# Nanobody substitutions against a rhodanese-like domain-containing protein

The target was a rhodanese-like domain-containing protein from unclassified Oscillospiraceae.

Target sequence: MNFETIPAKSLDGYIGRPDCMIIDLRDWEEYCQGHIKGAVCVPFEQFQKSVPLRKNVRYVLYCERGSASLMAAKRLAGLGYQASTVIGGILSYRGRHLVLCGEGERNRH

Starting nanobody, numbered sequentially along the chain: QVQLVESGGGLVQAEGSLRLSCLVSGDVDNVKFIGWYRQAPGKQREFVARIITFLADDYADSVRGRFTISKDNSKKTLYLQMGSLQPEDTAVYYCRLQALDVYWGQGTQVTVSS

Predicted starting complex, target first:
């Protein structure tokens, strides 16, 4: 099974889509200092121990520089899942959808 | 529009049990996860448990085996079954829903007495 390699600018097209999950494979502290809006933090070691529940979903994976997400994408593709990995990781992202923990949150009362 | 309302908190003796509820009102598309966080006095808010869309449920190591997260979609309600409670579990417990945006509830106090 093949996985898809994408440039970081392609991340914008996945934000908010119901048929995909953007997964930040870095640790929580890194995630909180800047992550792609809508991305779910699932650290690499934890992610590699998991098996996703649905195959009709695209799992869009990124890490800091791209190496961990490439390994994770290869694993998912080998299991029959749709996977994309971001070349150069979040460090190569130049768009406007980088948020911090606390940013993009609406409920403060 | 979207509101999360926690309930079920209270005072309980050590080794006791409680079940927290979080009612989700309003419509939210593309939920990525819903879960529980807690904040003890003088500490930062910490993760407890979450149901991640398309992935397995996730638990903090400190609660794994003692707490069980579940949801009832027909009631639009998230639950946290807390067992073997210890004084260290004393905190305000918050419901969090992550979609494109993040939503928090107002919290419910859980106090575990020794």
């Amino acid at each position: 099974m093949n996985f898809e390699t994408i440039p970081a600018k392609s991340l914008d097209g996945y934000i908010g889509r119901p048929d995909c999950m953007i997964i930040d494979l870095r640790d929580w502290e890194e995630y909180c200092q800047g992550h792609i809006k809508g991305a779910v933090c699932v650290p690499f070691e934890q992610f590699q121990k998991s098996v996703p529940l649905r195959k009709n979903v695209r799992y869009v994976l990124y890490c800091e520089r791209g190496s961990a997400s490439l390994m994770a994408a290869k694993r998912l593709a080998g299991l029959g899942y749709q996977a994309s990995t971001v070349i150069g990781g979040i460090l190569s992202y130049r768009g406007r959808h980088l948020v911090l923990c606390g940013e993009g949150e609406r409920n403060r009362h | 529009q979207v509101q999360l309302v926690e309930s079920g908190g209270g005072l309980v003796q050590a080794e006791g049990s409680l079940r927290l509820s979080c009612l989700v009102s309003g419509d939210v598309d593309n939920v990525k996860f819903i879960g529980w966080y807690r904040q003890a006095p003088g500490k930062q808010r910490e993760f407890v448990a979450r149901i991640i869309t398309f992935l397995a449920d996730d638990y903090a190591d400190s609660v794994r085996g003692r707490f069980t997260i579940s949801k009832d979609n027909s009631k639009k309600t998230l639950y946290l079954q807390m067992g073997s409670l210890q004084p260290e579990d004393t905190a305000v417990y918050y419901c969090r829903l992550q979609a494109l945006d993040v939503y928090w509830g107002q919290g419910t106090q859980v106090t575990v007495s020794s």

All structures and binding outcomes here were computed, not measured by experiment.

## 1. F54L

The binder's F54, in CDR2, lay against the target's M21, R54, V57 and Y59 and shared a backbone hydrogen bond with target L53. F54L was predicted to impair binding severely, so the starting design remained the running best. The variant could not be placed reliably, leaving no contacts to explain the loss.

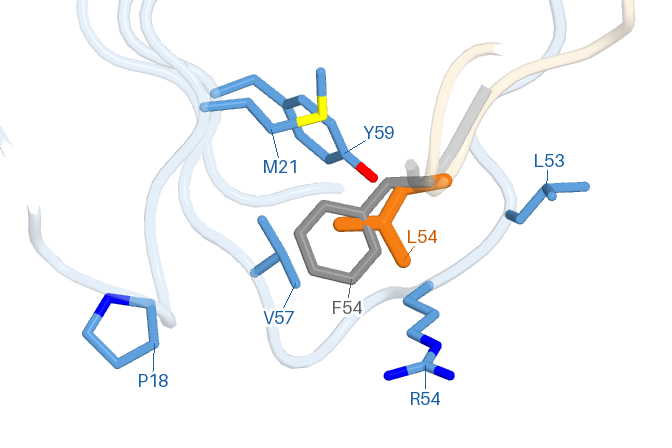
F54L near target M21, R54, V57 and Y59, with the old side chain gray, the new one orange and target residues blue. Only one of the repeated predictions is pictured each time, with dashes for its possible hydrogen bonds; some don't hold up in repeat predictions, and the text doesn't count them.

## 2. L100K

L100K altered a CDR3 leucine that rested on the target's K37. It was predicted to be harmful. The new lysine only grazed K37, and the binder's W104 lost a backbone hydrogen bond to target N107. Repulsion between the two lysines was a plausible cause.

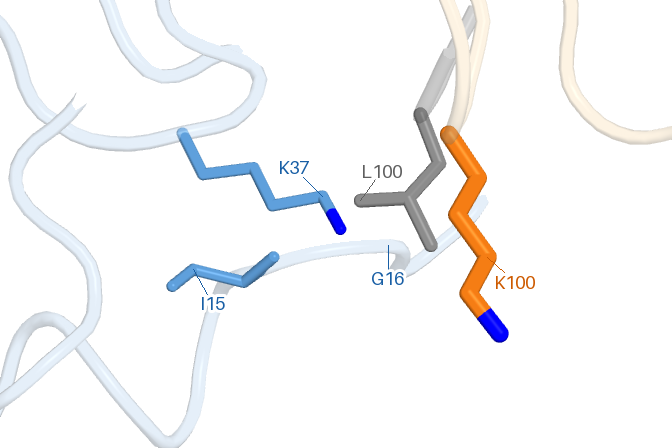
L100K beside target I15, G16 and K37.

## 3. L55I, L100I and Y103H

In the binder, L55 in CDR2 touched target P52, L100 touched target K37, and Y103 in CDR3 brushed target R106 and N107. Together, L55I, L100I and Y103H scored far below the running best. I55 made only glancing contacts and H103 no lasting ones, although I100 reached target G16 as well as K37. Looser CDR2 packing may have contributed, but no single substitution could be blamed.

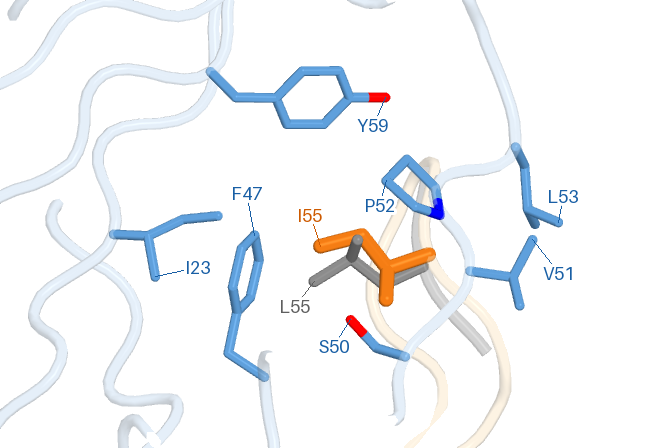
L55I among target I23, F47, P52, L53 and Y59.

## 4. L55V

L55V shortened the binder side chain that met the target's P52. By the model, this variant was much less likely to bind. No dependable pose emerged; valine, which branches close to the backbone, may have lacked leucine's reach.

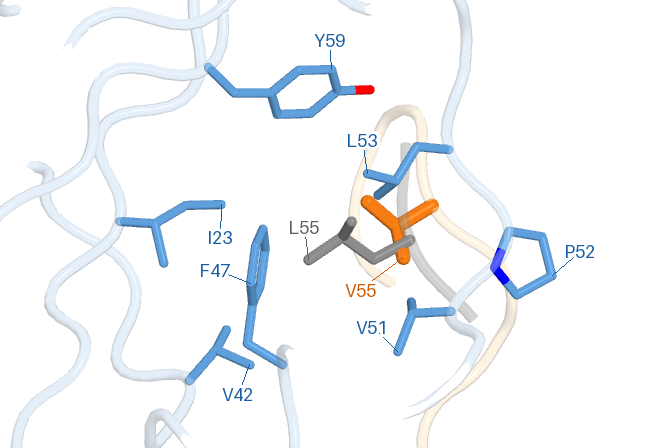
L55V near target F47, P52, L53 and Y59.

## 5. L55S

With L55S, the same leucine beside target P52 became a small polar residue. The change was predicted to be highly damaging. The binding geometry was again uncertain, consistent with a site that needed a larger nonpolar group.

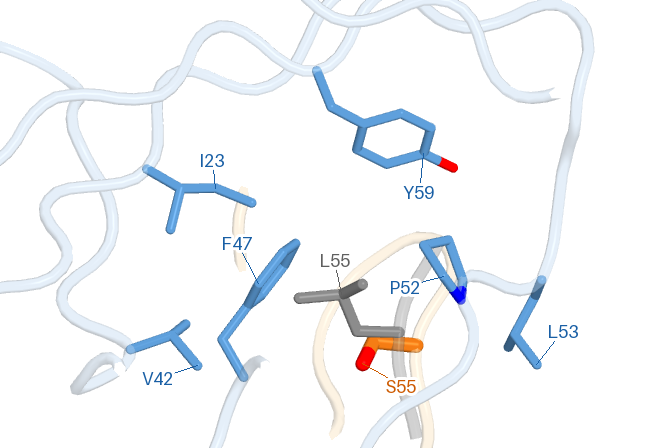
L55S, overlaid on the earlier design's pose, near target F47, P52 and L53.

## 6. R50Q

The binder's R50, in CDR2, donated a hydrogen bond to the backbone of target C41. R50Q was predicted to impair binding sharply. Glutamine hardly reached C41, and the binder's N30 and Q98 lost hydrogen bonds to target G16 and A39. Binder K32 left target V40 as I52 engaged it, and binder R96 gained a salt bridge to target E105. This wider rearrangement may have mattered more than the local change.

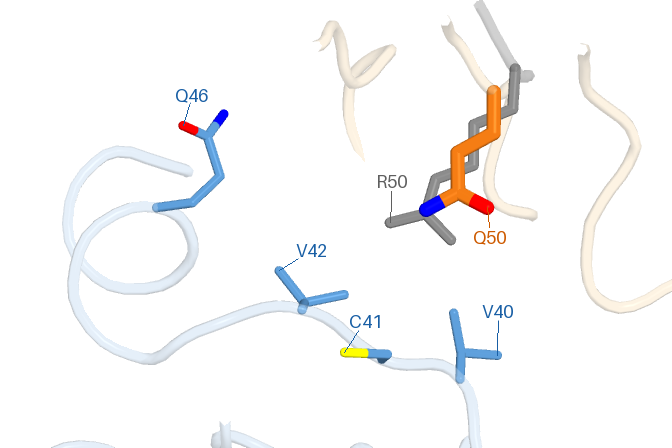
R50Q beside target V40, C41, V42 and Q46.

## 7. F54A

F54A removed the binder ring that lay among target M21, R54, V57 and Y59. It was predicted to be tolerated, scoring about level with the running best, and was not adopted. Alanine kept the backbone bond to target L53, still touched R54, V57 and Y59, and added a backbone hydrogen bond to Y59. Neighbors apparently compensated for the ring: binder T53 took up target M21, and binder L55 reached target F47 and Y59.

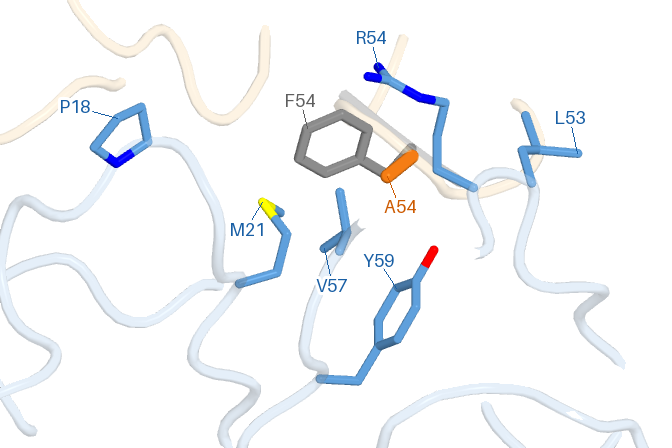
F54A near target M21, L53, R54, V57 and Y59.

## 8. F54E

F54E introduced a negative charge where the binder's phenylalanine met target M21, R54, V57 and Y59. The variant scored far below the running best. Glutamate nevertheless kept most of those contacts and formed a salt bridge with target R54. Stripping water from a carboxylate among largely nonpolar residues may have cost more than the bridge returned.

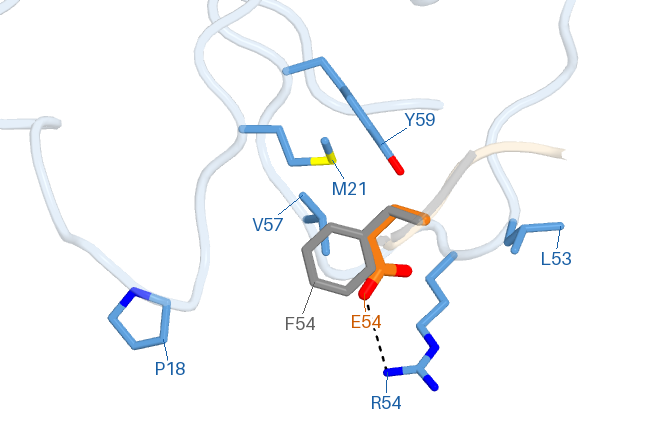
F54E near target M21, R54, V57 and Y59.

## 9. R50H

R50H replaced the binder arginine bonded to the backbone of target C41. The substitution was predicted to be harmless, but brought no gain and was not kept. Histidine made no persistent target contact, so the C41 bond appeared dispensable. Unlike R50Q, this variant preserved the bond from binder Q98 to target A39, and binder R45 gained one to target H109, which might account for the difference.

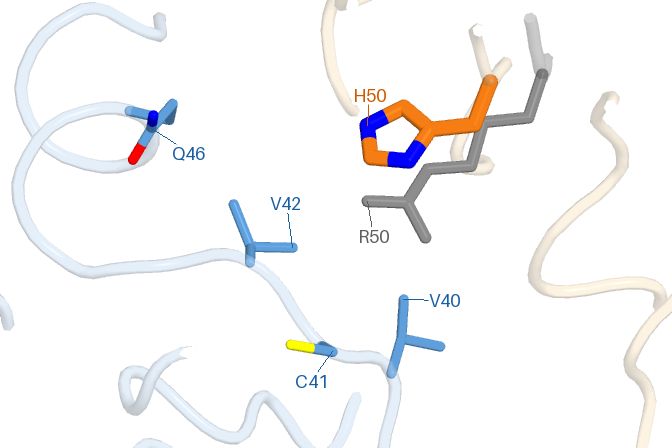
R50H beside target V40, C41, V42 and Q46.

## 10. T53N

The binder's T53, in CDR2, only skimmed target M21. T53N was predicted to impair binding. Asparagine was just as peripheral, and distant polar contacts were both gained and lost, so the contacts offered no clear explanation.

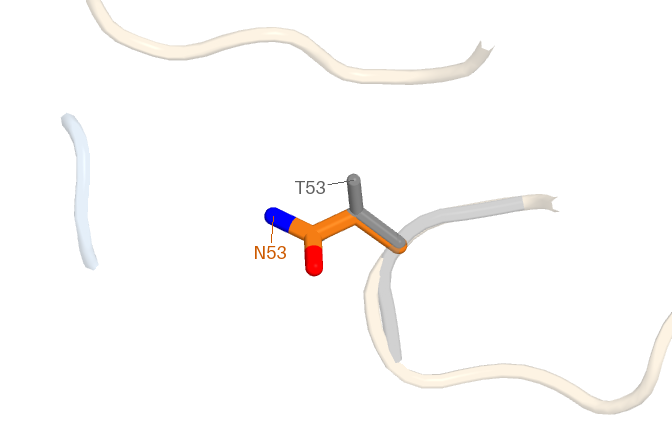
T53N, with no target residue close enough to be drawn.

## 11. T53V, A56T and V102W

In CDR2, the binder's T53 and A56 lightly touched target M21 and L53, respectively. In CDR3, V102 lay against target E105 and shared a backbone hydrogen bond with target R106. Combining T53V, A56T and V102W made the design less likely to bind, by the model. V53 stayed peripheral and T56 hydrogen-bonded to the backbone of target V51, while W102 exchanged both of valine's contacts for one with target Y31. That exchange may have outweighed the CDR2 gains, although the substitutions were not separated.

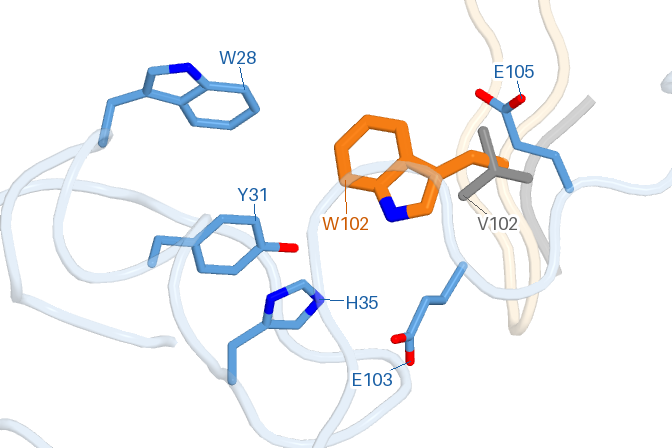
V102W near target W28, Y31 and E105.

## 12. A56P

A56P placed proline at the CDR2 position that had only brushed target L53. It was predicted to improve binding, and the variant became the running best. Proline nestled against target S50, V51 and L53. Elsewhere, binder Y94 met target H109 and binder R96 formed a salt bridge with target E105. The ring probably added nonpolar contact while stiffening the loop in a suitable shape.

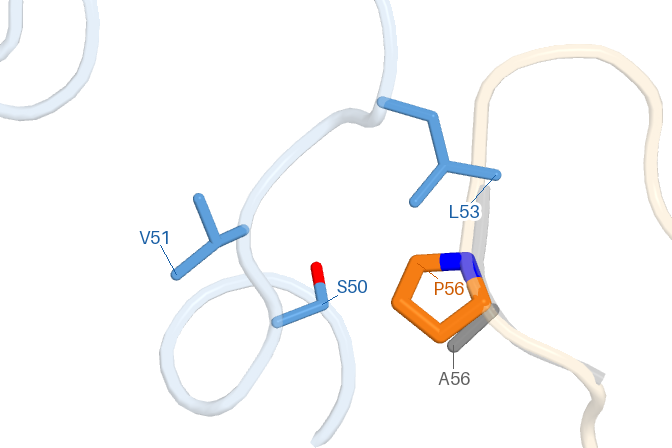
A56P beside target S50, V51 and L53.

## 13. N30K

The binder's N30, in CDR1, hydrogen-bonded to the backbone of target G16 and touched P18. N30K, made on the A56P design, was predicted to be very harmful. Lysine kept both interactions and added packing with target G16 and R17, so lost contacts were not the explanation. A positive charge near R17 may have been unfavorable.

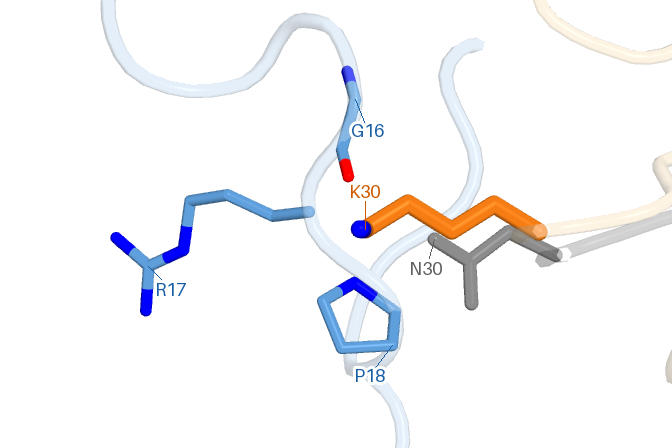
N30K beside target G16, R17 and P18.

## 14. L55P

L55P replaced the binder leucine against target P52, directly before the proline at position 56. It was predicted to damage binding heavily, and no trustworthy pose was obtained. Proline would both shorten the side chain and constrain the backbone, either of which could have disturbed CDR2.

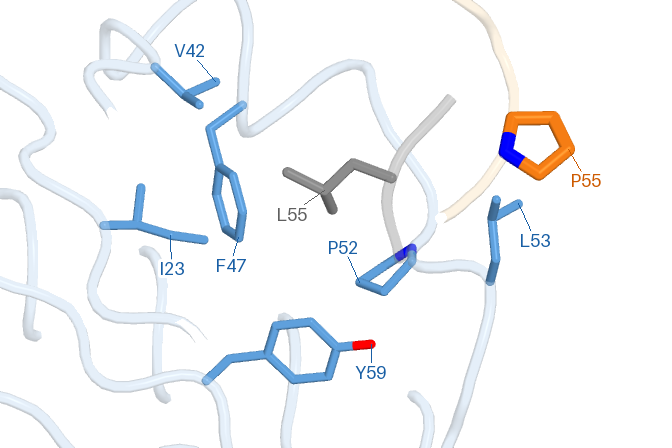
L55P, overlaid on the earlier design's pose, near target F47, P52 and L53.

## 15. F33A, F54H and D58S

The binder's F33, in CDR1, touched target V40; F54 lay among target M21, R54, V57 and Y59; and D58, in CDR2, hydrogen-bonded to target Q46. F33A, F54H and D58S were jointly predicted to be advantageous, and all were carried into the new running best. A33 had no stable target contact, whereas H54 and S58 preserved their predecessors' interactions. Binder Y37 gained contact with target W28, and binder L55 with target F47. Smaller side chains may have let the surfaces settle together, but individual contributions were unresolved.

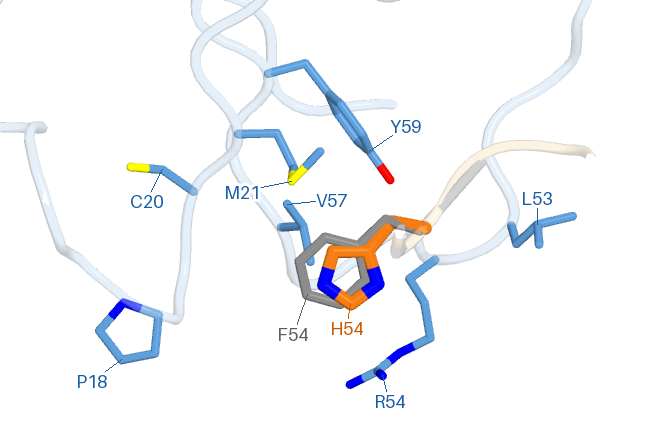
F54H near target M21, L53, R54, V57 and Y59.

## 16. R96M

In the running best, the binder's R96, in CDR3, formed a salt bridge with target E105. R96M scored far below that design and was discarded. Methionine held no regular target contact, binder V102 lost its packing with E105, and binder R45 lost its bond to target H109. The charge pair had probably helped to secure the target's C-terminal loop.

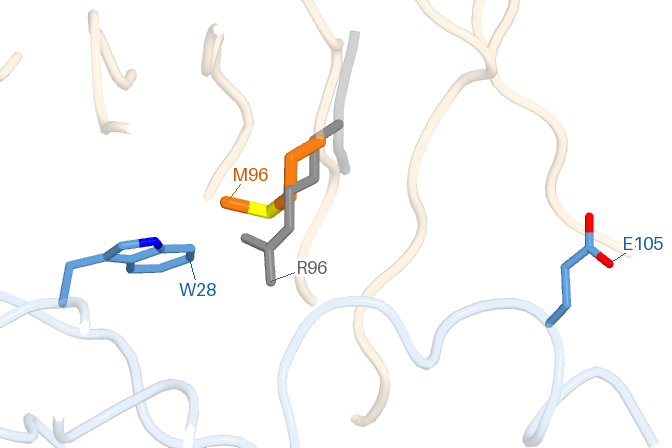
R96M near target W28 and E105.

## What the predictions favored

The best design carried F33A, F54H, A56P and D58S. It had a confidently modelled interface and scored far above the start.

Final sequence: QVQLVESGGGLVQAEGSLRLSCLVSGDVDNVKAIGWYRQAPGKQREFVARIITHLPDSYADSVRGRFTISKDNSKKTLYLQMGSLQPEDTAVYYCRLQALDVYWGQGTQVTVSS

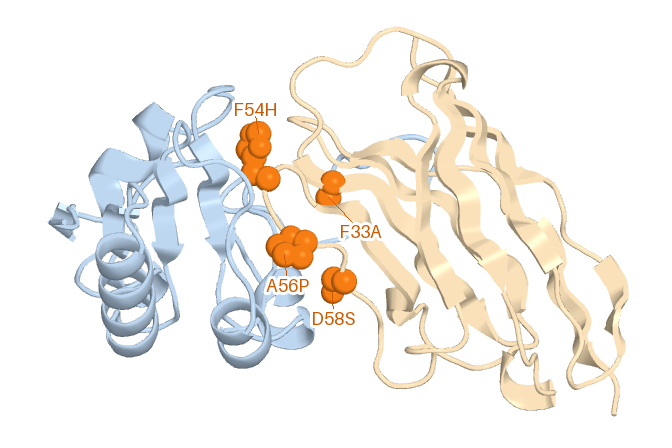
The final complex, with the target pale blue, the binder pale orange and side chains differing from the start shown as orange spheres.

In CDR2, the predictions favored leucine at binder position 55, against target F47 and P52, and proline at 56, against target S50 and V51. Every variant that replaced L55 scored much lower. Position 54, backbone-bonded to target L53, accommodated phenylalanine, alanine or, alongside other substitutions, histidine, but neither leucine nor glutamate. Threonine was preferred to asparagine at 53, position 50 accepted arginine or histidine but not glutamine, and serine at 58 sufficed to bond with target Q46.

In CDR3, the model favored arginine at 96 opposite target E105 and leucine at 100 against target K37. The best design also retained V102 and W104 along target E105 and R106, and D101 paired with target K37 and R106. Lysine was disfavored at binder positions 30 and 100, both near basic target residues. Overall, the predictions favored a closely fitting CDR2 and complementary charges around CDR3, while an extra contact alone was no assurance of improvement.